Substitutions in a minibinder against an Austwickia MaoC-like protein

Target, a MaoC-like domain-containing protein from Austwickia (possibly one domain of it): MTSMKISDVAEGDVLGPLTVPVDRERLLAYAAASGDHNRIHWDSQVARSVGLPDVIAHGMWTMGSAIEVLGPLAADPGSIRHYSTKFVSPVVVPSSGAVEITVVGEVKKVTACDVMIELEVRCAQEKVLSRTRVVLASDQEKAAN

Starting minibinder, 63 residues: MSEVREIAEEVAEESDPEDGYEALPKFLFRWHRAQGGDPWEVDIEDGEVFRELREVLEEARRR

Here is the predicted structure of the unmutated complex.
């Protein structure tokens, strides 16, 4: 992974791929930490009763974890001006072992003030987020107190 | 204390302050829910929310 300044990126630059594993233990930890205790994230019978194949990861965990692909450009979330996505397919998590999400970012627009990056987020080669866009403040905008 | 800061502080207690990306998914859910957000589509246009999270994590590192 190559470290770069936000001010040095150009349209078409690619970030990643980033691979993030998730297993049932991580889902339980996230449920406790986030307060999202919906049973579809830990109870297979409930998940199947609502038409899911099995327990699924939290969409918000996927969204929040995907942004880690920006690590080379931004050391922390403070540079984010805008982050949006739509949850389009579940990340199904097996009872044993892990599944992985894969994240690739592409710089779509560069201005004097910010950079817009579109994220492609997949699990088992299926897109799980759509219209995933993040806008980062430029380095000079981050220099403020 | 604002609601965004209260949520950020709760999340920071449960996260490694050296890893801002660990805290982000936890924060996103709590903030989005607090705003009455759509469970299928998230659109956070206010960068101040993310800057507040960074400030709280920086303070935690110093403690």
């Amino acid at each position: 992974m190559t470290s770069m300044k936000i001010s040095d990126v150009a349209e078409g630059d690619v970030l990643g791929p980033l691979t993030v594993p998730v297993d049932r233990e991580r889902l339980l930890a996230y449920a406790a930490a986030s307060g999202d205790h919906n049973r579809i994230h830990w109870d297979s019978q409930v998940a199947r009763s609502v038409g899911l194949p099995d327990v699924i990861a939290h969409g918000m965990w996927t969204m929040g974890s995907a942004i880690e692909v920006l690590g080379p450009l931004a050391a922390d979330p403070g540079s984010i001006r805008h982050y949006s996505t739509k949850f389009v397919s579940p990340v199904v998590v097996p009872s044993s072992g892990a599944v992985e999400i894969t994240v690739v970012g592409e710089v779509k627009k560069v201005t004097a003030c910010d950079v817009m990056i579109e994220l492609e987020v997949r699990c088992a080669q299926e897109k799980v987020l759509s219209r995933t866009r993040v806008v980062l403040a430029s380095d000079q905008e981050k220099a403020a107190n | 204390m604002s609601e965004v800061r209260e949520i950020a502080e709760e999340v920071a207690e449960e996260s490694d302050p050296e890893d801002g990306y660990e805290a982000l998914p936890k924060f996103l859910f709590r903030w989005h829910r607090a705003q009455g957000g759509d469970p299928w589509e998230v659109d956070i246009e206010d960068g101040e929310v993310f800057r507040e999270l960074r400030e709280v994590l920086e303070e935690a590192r110093r403690r």

The site on the target took in a helical stretch from R26 to S34, the loop at G35 and D36, and a second helical stretch from M60 to G71. It continued past D76 and P77 into an extended segment from I80 to F87. All structures and binding changes here were computational predictions, not observations.

Each round altered the parent sequence, meaning the best design up to that point. The starting design could not be placed on the target with confidence.

Round 1. Scored V42F, in a binder loop. Verdict: a predicted loss. Neither the valine nor the larger phenylalanine version had a reliable pose, so contacts could not explain the difference. V42 stayed.

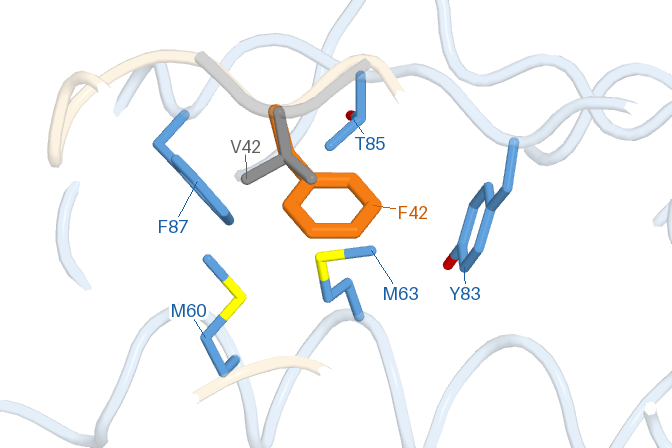
V42F with target M60, M63, Y83, T85 and F87; in the close-ups the old side chain is gray, the new one orange and target residues blue. These views use one predicted model apiece and draw its polar contacts as dashes; only those that persist from model to model count as bonds in the text.

Round 2. With F50R, in binder helix 3, the predicted grip on the target loosened. An aromatic ring had given way to a flexible, charged side chain, but placement was uncertain both before and after, leaving no contacts to interpret. F50 stayed.

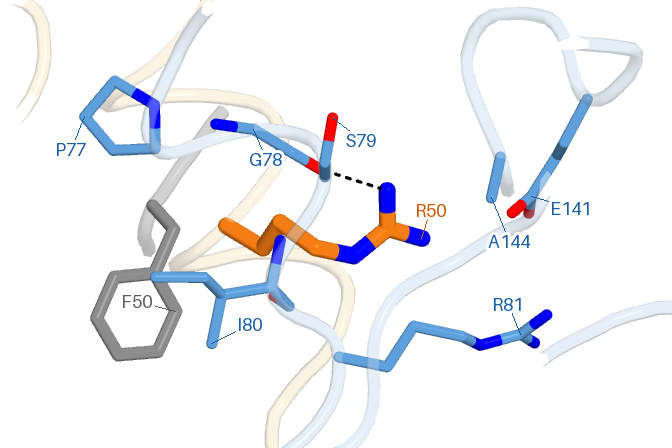
F50R with target P77, G78, I80 and R81.

Round 3. E14R, in binder helix 1, improved predicted binding. The complex now settled into a credible pose, with R14 lying against target A33. Arginine's long stem can cover a small nonpolar residue, though this contact alone hardly explained the change, and the charge reversal may also have mattered. E14R was carried forward.

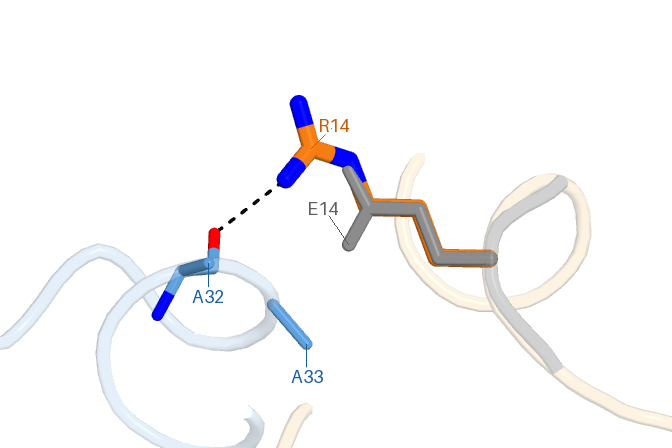
E14R with target A32 and A33.

Round 4. The K26V variant, altered in binder helix 2, was predicted to be the stronger binder. Lysine had rested on target Y30 and A33; valine kept both and added S34. A compact, uncharged side chain plausibly suited this largely nonpolar patch better. The gain came although binder Y21 lost its packing on target E68 and its hydrogen bond to the A74 backbone, and binder F50 left target P77. K26V joined the parent sequence.

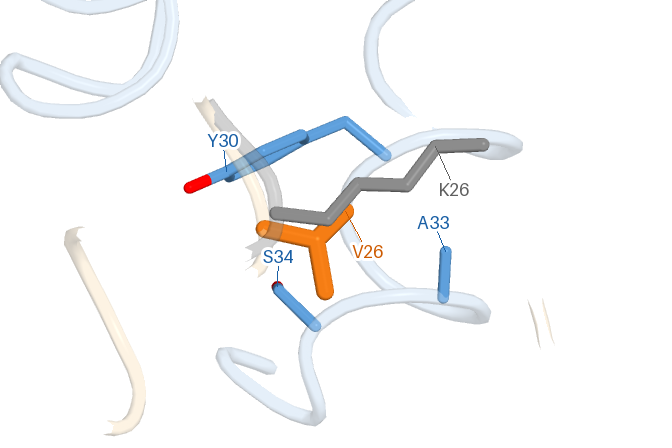
K26V with target Y30, A33 and S34.

Round 5. R30D, in helix 2, likely made the binder much looser than the parent sequence, by the model's estimate. R30 had hydrogen-bonded to the backbone of target A33 and S34, whereas the aspartate variant had no dependable pose. Those target residues end a helix, where free carbonyl oxygens welcome a donor such as arginine and would probably repel a carboxylate. R30 stayed.

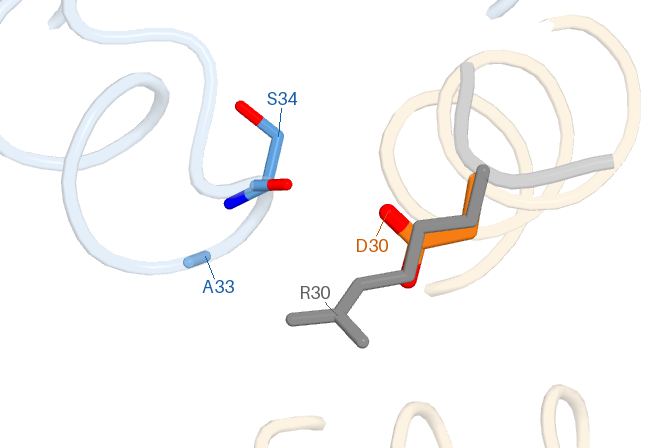
R30D with target A33 and S34.

Round 6. Scored P25A, in helix 2. Verdict: a large predicted gain. Alanine preserved proline's backbone hydrogen bond to target Y30 and its packing against Y30 and W61. It gave up target G64, while binder Y21 recovered target E68. These small shifts did not account for so large an effect. Possibly alanine let the helix sit more comfortably while remaining small enough for a close approach. P25A was carried forward.

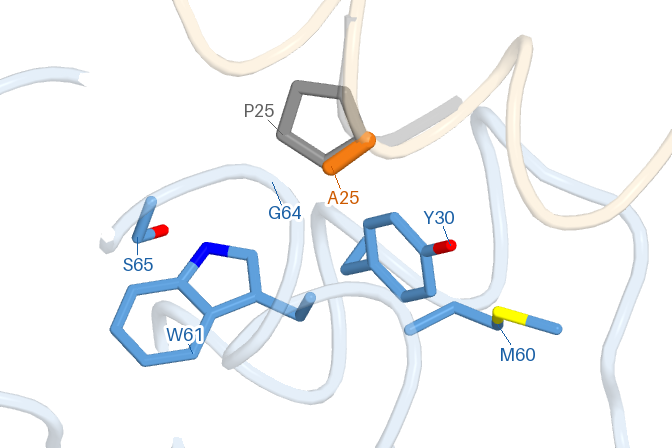
P25A with target Y30, W61 and G64.

Round 7. Under F50Q, the computed grip loosened sharply. Binder F50 had been resting against target I80, and with glutamine the complex could no longer be placed reliably. Together with F50R, this suggested that helix 3 needed a hydrophobic side chain here, whether to meet the target or to hold its own fold. F50 stayed.

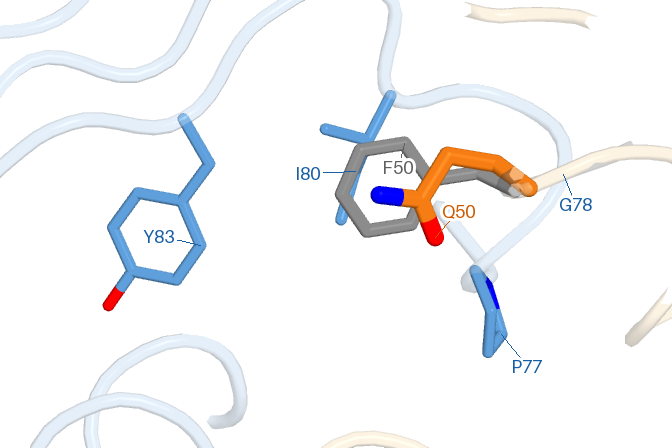
F50Q with target P77, G78, I80 and Y83.

Round 8. R14G with F29E greatly weakened predicted binding. Glycine only grazed target A33, without arginine's hydrogen bonds to the A32 and A33 backbone. In helix 2, F29 had covered target S34, D36 and M60. Glutamate traded S34 for Y30, to which it hydrogen-bonded, but brought a negative charge close to D36. Binder L28 gained target Y83, while binder L24 and A25 lost target G64 and W61, respectively. Lost bonds and charge repulsion were both plausible causes, and neither substitution was kept.

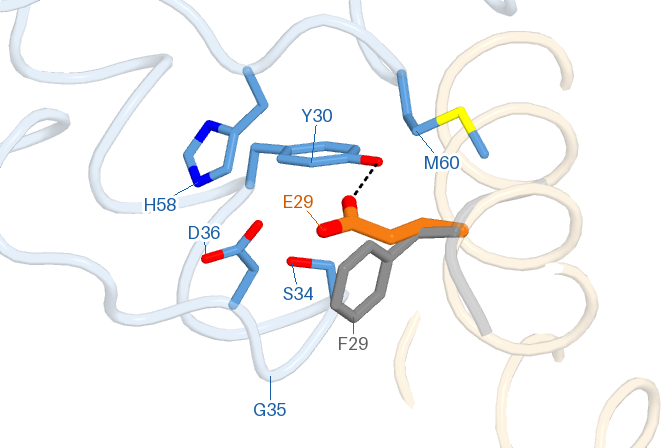
F29E with target Y30, S34, D36 and M60.

Round 9. The W40L variant was predicted to be neither stronger nor weaker than the parent sequence. Both versions of this binder loop residue made a backbone-to-backbone hydrogen bond with target F87. That bond needs no indole ring, which probably explained the tolerance. W40 stayed.

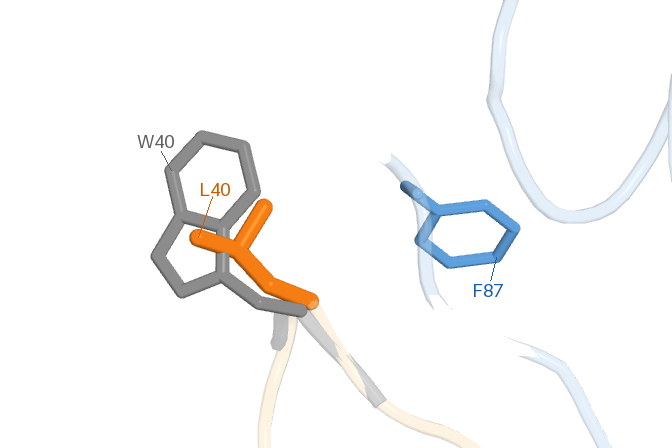
W40L with target F87.

Round 10. E22D, E41D and D46F together likely made a far looser binder in the model. In helix 2, D22 exchanged a faint contact with target A33 for a salt bridge to R26 and a hydrogen bond to W61. Loop position 41 remained marginal. F46, also in the loop, spread over target I80 through Y83 and made a backbone bond with R81, which aspartate had only brushed. Binder D43 gained packing on target H82, and binder R51 lost target G78. The seemingly richer contacts did not explain the loss, and all three substitutions were dropped.

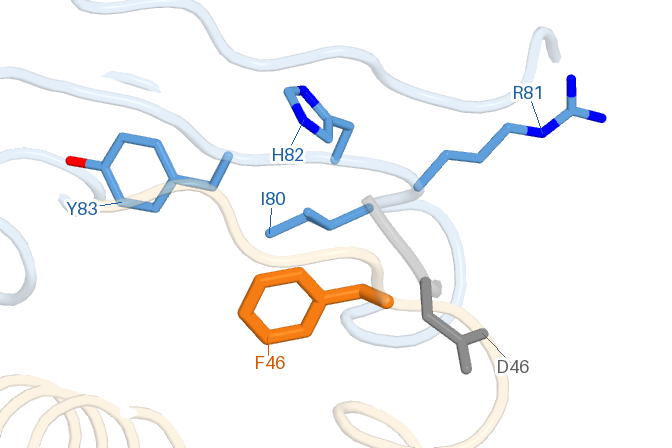
D46F with target I80, R81, H82 and Y83.

Round 11. Scored G47M with L53M, both in helix 3. Verdict: a predicted loss. Glycine's backbone had hydrogen-bonded to that of target R81; M47 made no lasting contact, and the bond passed to binder D46. M53 reached target P77, unlike leucine, and binder L28 met target Y83. However, binder R14 lost its bond to the target A33 backbone and binder R51 left target G78. Replacing glycine may have shifted the backbone pairing, but the two effects were not separated. Neither substitution was kept.

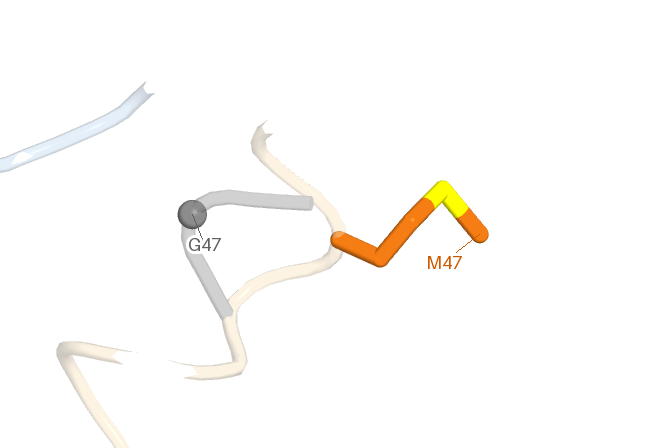
G47M, with the old binder laid onto the new pose and no target residue close enough to draw.

Round 12. With E41R, the predicted grip neither tightened nor loosened appreciably. Binder E41 had skimmed target T85, K86 and F87. Arginine packed against K86 but put two positive charges close together, so benefit and cost may have cancelled. E41 stayed.

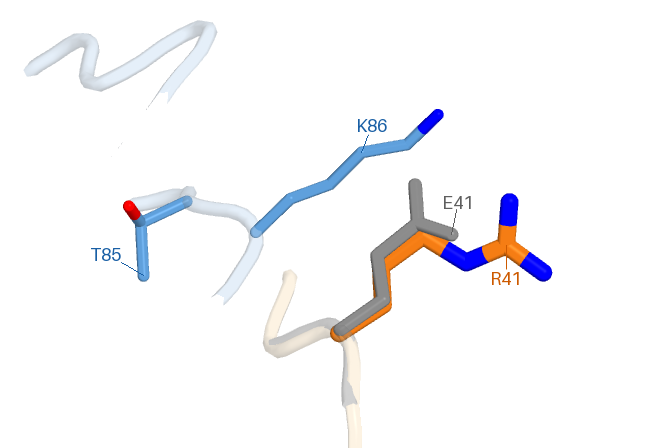
E41R with target T85 and K86.

Round 13. Y21R, in helix 2, had essentially no effect on predicted binding. Tyrosine had lain on target I67 and E68, while arginine lay on S65 and E68 and formed a salt bridge with the latter. The ion pair perhaps just repaid the lost hydrophobic contact. Y21 stayed.

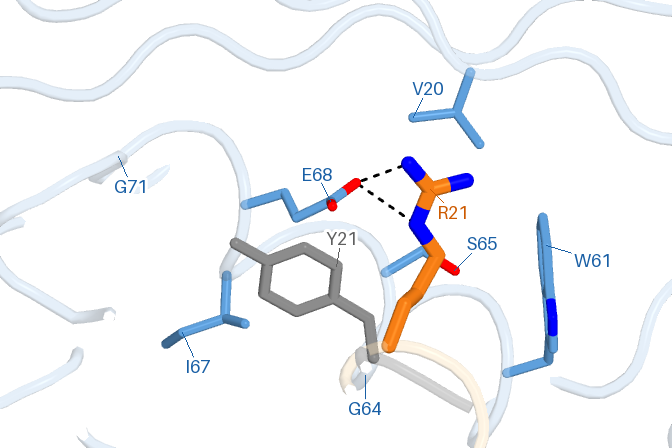
Y21R with target S65, I67 and E68.

Round 14. The variant carrying F29Y, R33Y and D46R was computed to bind about as well as the parent sequence. Y29 covered target S34, D36 and M60, as phenylalanine had. Binder position 33 moved from a glancing contact with target S34 and G35 to one with M60, and position 46 still only brushed target R81. Binder L28 gained target Y83. A preserved ring and two peripheral changes fitted the flat result. None was adopted in this round.

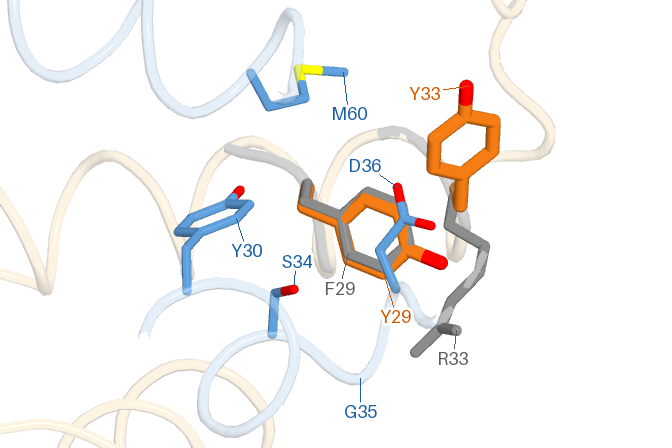
F29Y and R33Y with target S34, G35, D36 and M60.

Round 15. R30E likely made the binder looser, according to the prediction. Arginine's hydrogen bond to the target S34 backbone disappeared, and glutamate scarcely reached that residue. The penalty was milder than for aspartate, though against a different parent sequence. Both acids pointed to a preference for a positive hydrogen-bond donor at this helix end. R30 stayed.

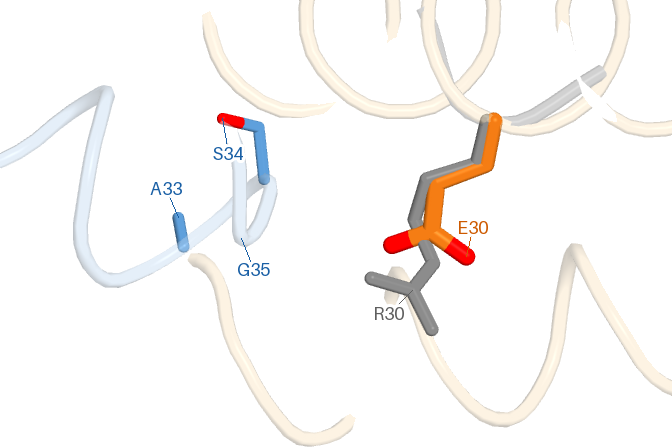
R30E with target A33, S34 and G35.

Round 16. Scored E22F, F29Y and V42P together. Verdict: a predicted gain. Where E22 had grazed target A33, phenylalanine lay across A29, Y30 and A33, a good chemical match for a ring. Y29 kept the contacts of F29. P42 retained valine's packing on target M60, M63 and F87 and its backbone bond with T85, and added packing on T85. Binder A25, L28 and R30 picked up packing on target G64, Y83 and S34, respectively. Wider nonpolar coverage or a stiffer loop could have helped, but no substitution was tested alone. All three were carried forward.

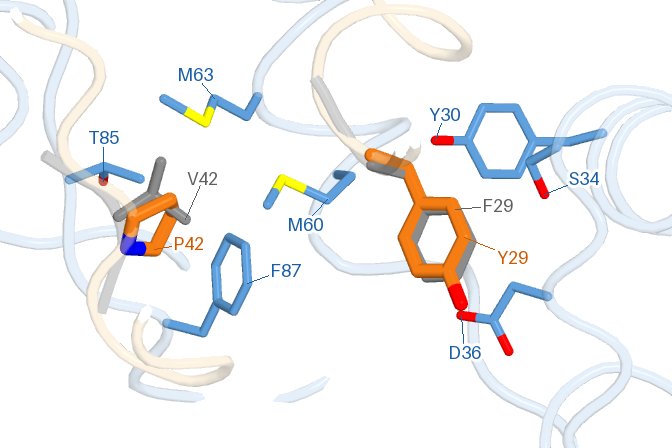
V42P and F29Y with target S34, D36, M60, M63, T85 and F87.

Round 17. With R14L, A25I and D43V, the modelled grip loosened greatly. L14 still sat on target A33. I25 kept alanine's contacts and added target S65, while loop residue V43 stayed on target S84 but lost aspartate's hydrogen bond to H82. Binder L24 and L28 came off target G64 and M63, and binder R30 traded packing on target S34 for a bond to the A33 backbone. Isoleucine may have wedged the helices apart, although the other substitutions could also have been responsible. None was kept.

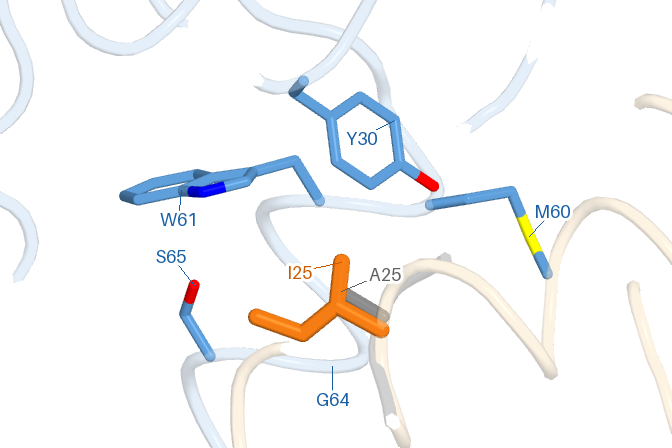
A25I with target Y30, W61, G64 and S65.

Round 18. E45R, in the binder loop, left predicted binding about unchanged. Both side chains leaned on target H82, suggesting that this contact used their aliphatic stems and depended little on charge. E45 stayed.

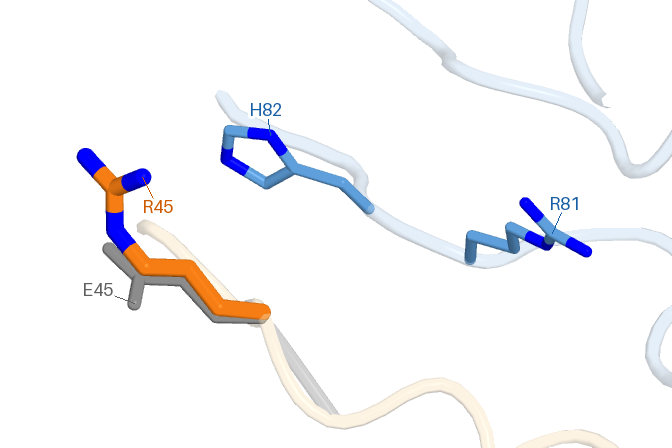
E45R with target R81 and H82.

Round 19. The variant with S15T and G20T was predicted to be the stronger binder. Neither original residue had held a steady contact. T15, in a loop, just reached target A33, while T20, in helix 2, packed against target P77. Binder F22 also extended to target W61. The threonines may have filled small gaps at the rim, though their shares were not resolved. Both were carried forward.

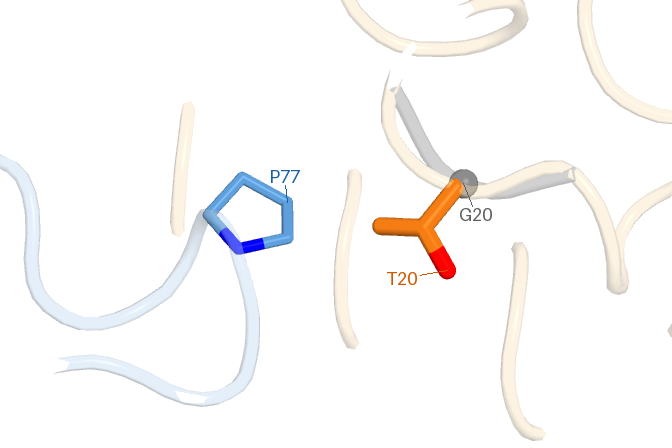
G20T with target P77.

The overall best design came from round 19 and carried E14R, S15T, G20T, E22F, P25A, K26V, F29Y and V42P. It had a confidently modelled interface and was predicted to bind far better than the start.

Final sequence: MSEVREIAEEVAERTDPEDTYFALAVFLYRWHRAQGGDPWEPDIEDGEVFRELREVLEEARRR

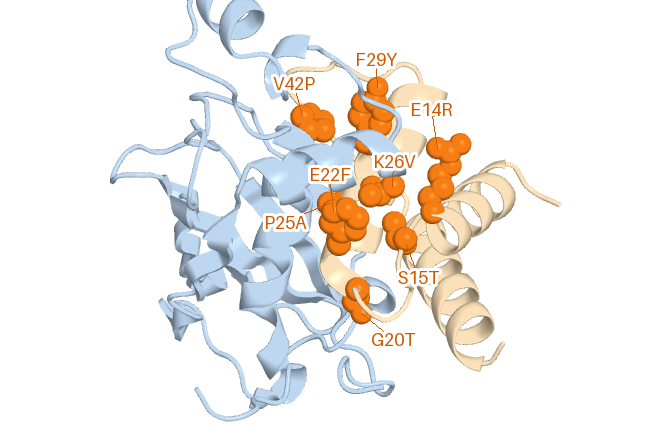
The final complex, with the target pale blue, the binder pale orange and side chains that differ from the start shown as orange spheres.

For this target, the predictions favored a binder helix with a mostly nonpolar face against the two helical stretches. Alanine suited binder position 25, beside target Y30, W61 and G64, and valine suited position 26, over target Y30, A33 and S34. Binder L24 and L28 covered target M63, G64, I67 and Y83. Rings at binder 22 and 29, threonines at 15 and 20, and proline at 42 belonged to favored combinations, without individual proof. Arginine was preferred at binder 14 and 30, near the target helix end at A33 and S34.

The predictions also favored backbone pairing along the target's extended segment, where binder W40, P42, I44 and G47 bonded to target F87, T85, Y83 and R81, respectively. Hydrophobic binder F50 met target I80. Binder D19, E41 and R54 formed rim salt bridges whose value was not established, and positions 21, 40, 41 and 45 each tolerated a replacement.

The clearest things to avoid, by these predictions, were acids at binder 30, polar residues at 50, proline at 25 and lysine at 26. Phenylalanine at 42 was also disfavored, though before any reliable pose existed. An acid at binder 29, bulk at 25 or 47, and removal of R14 or D43 were suspect only from combined substitutions. Extra contacts alone were no guarantee of better predicted binding.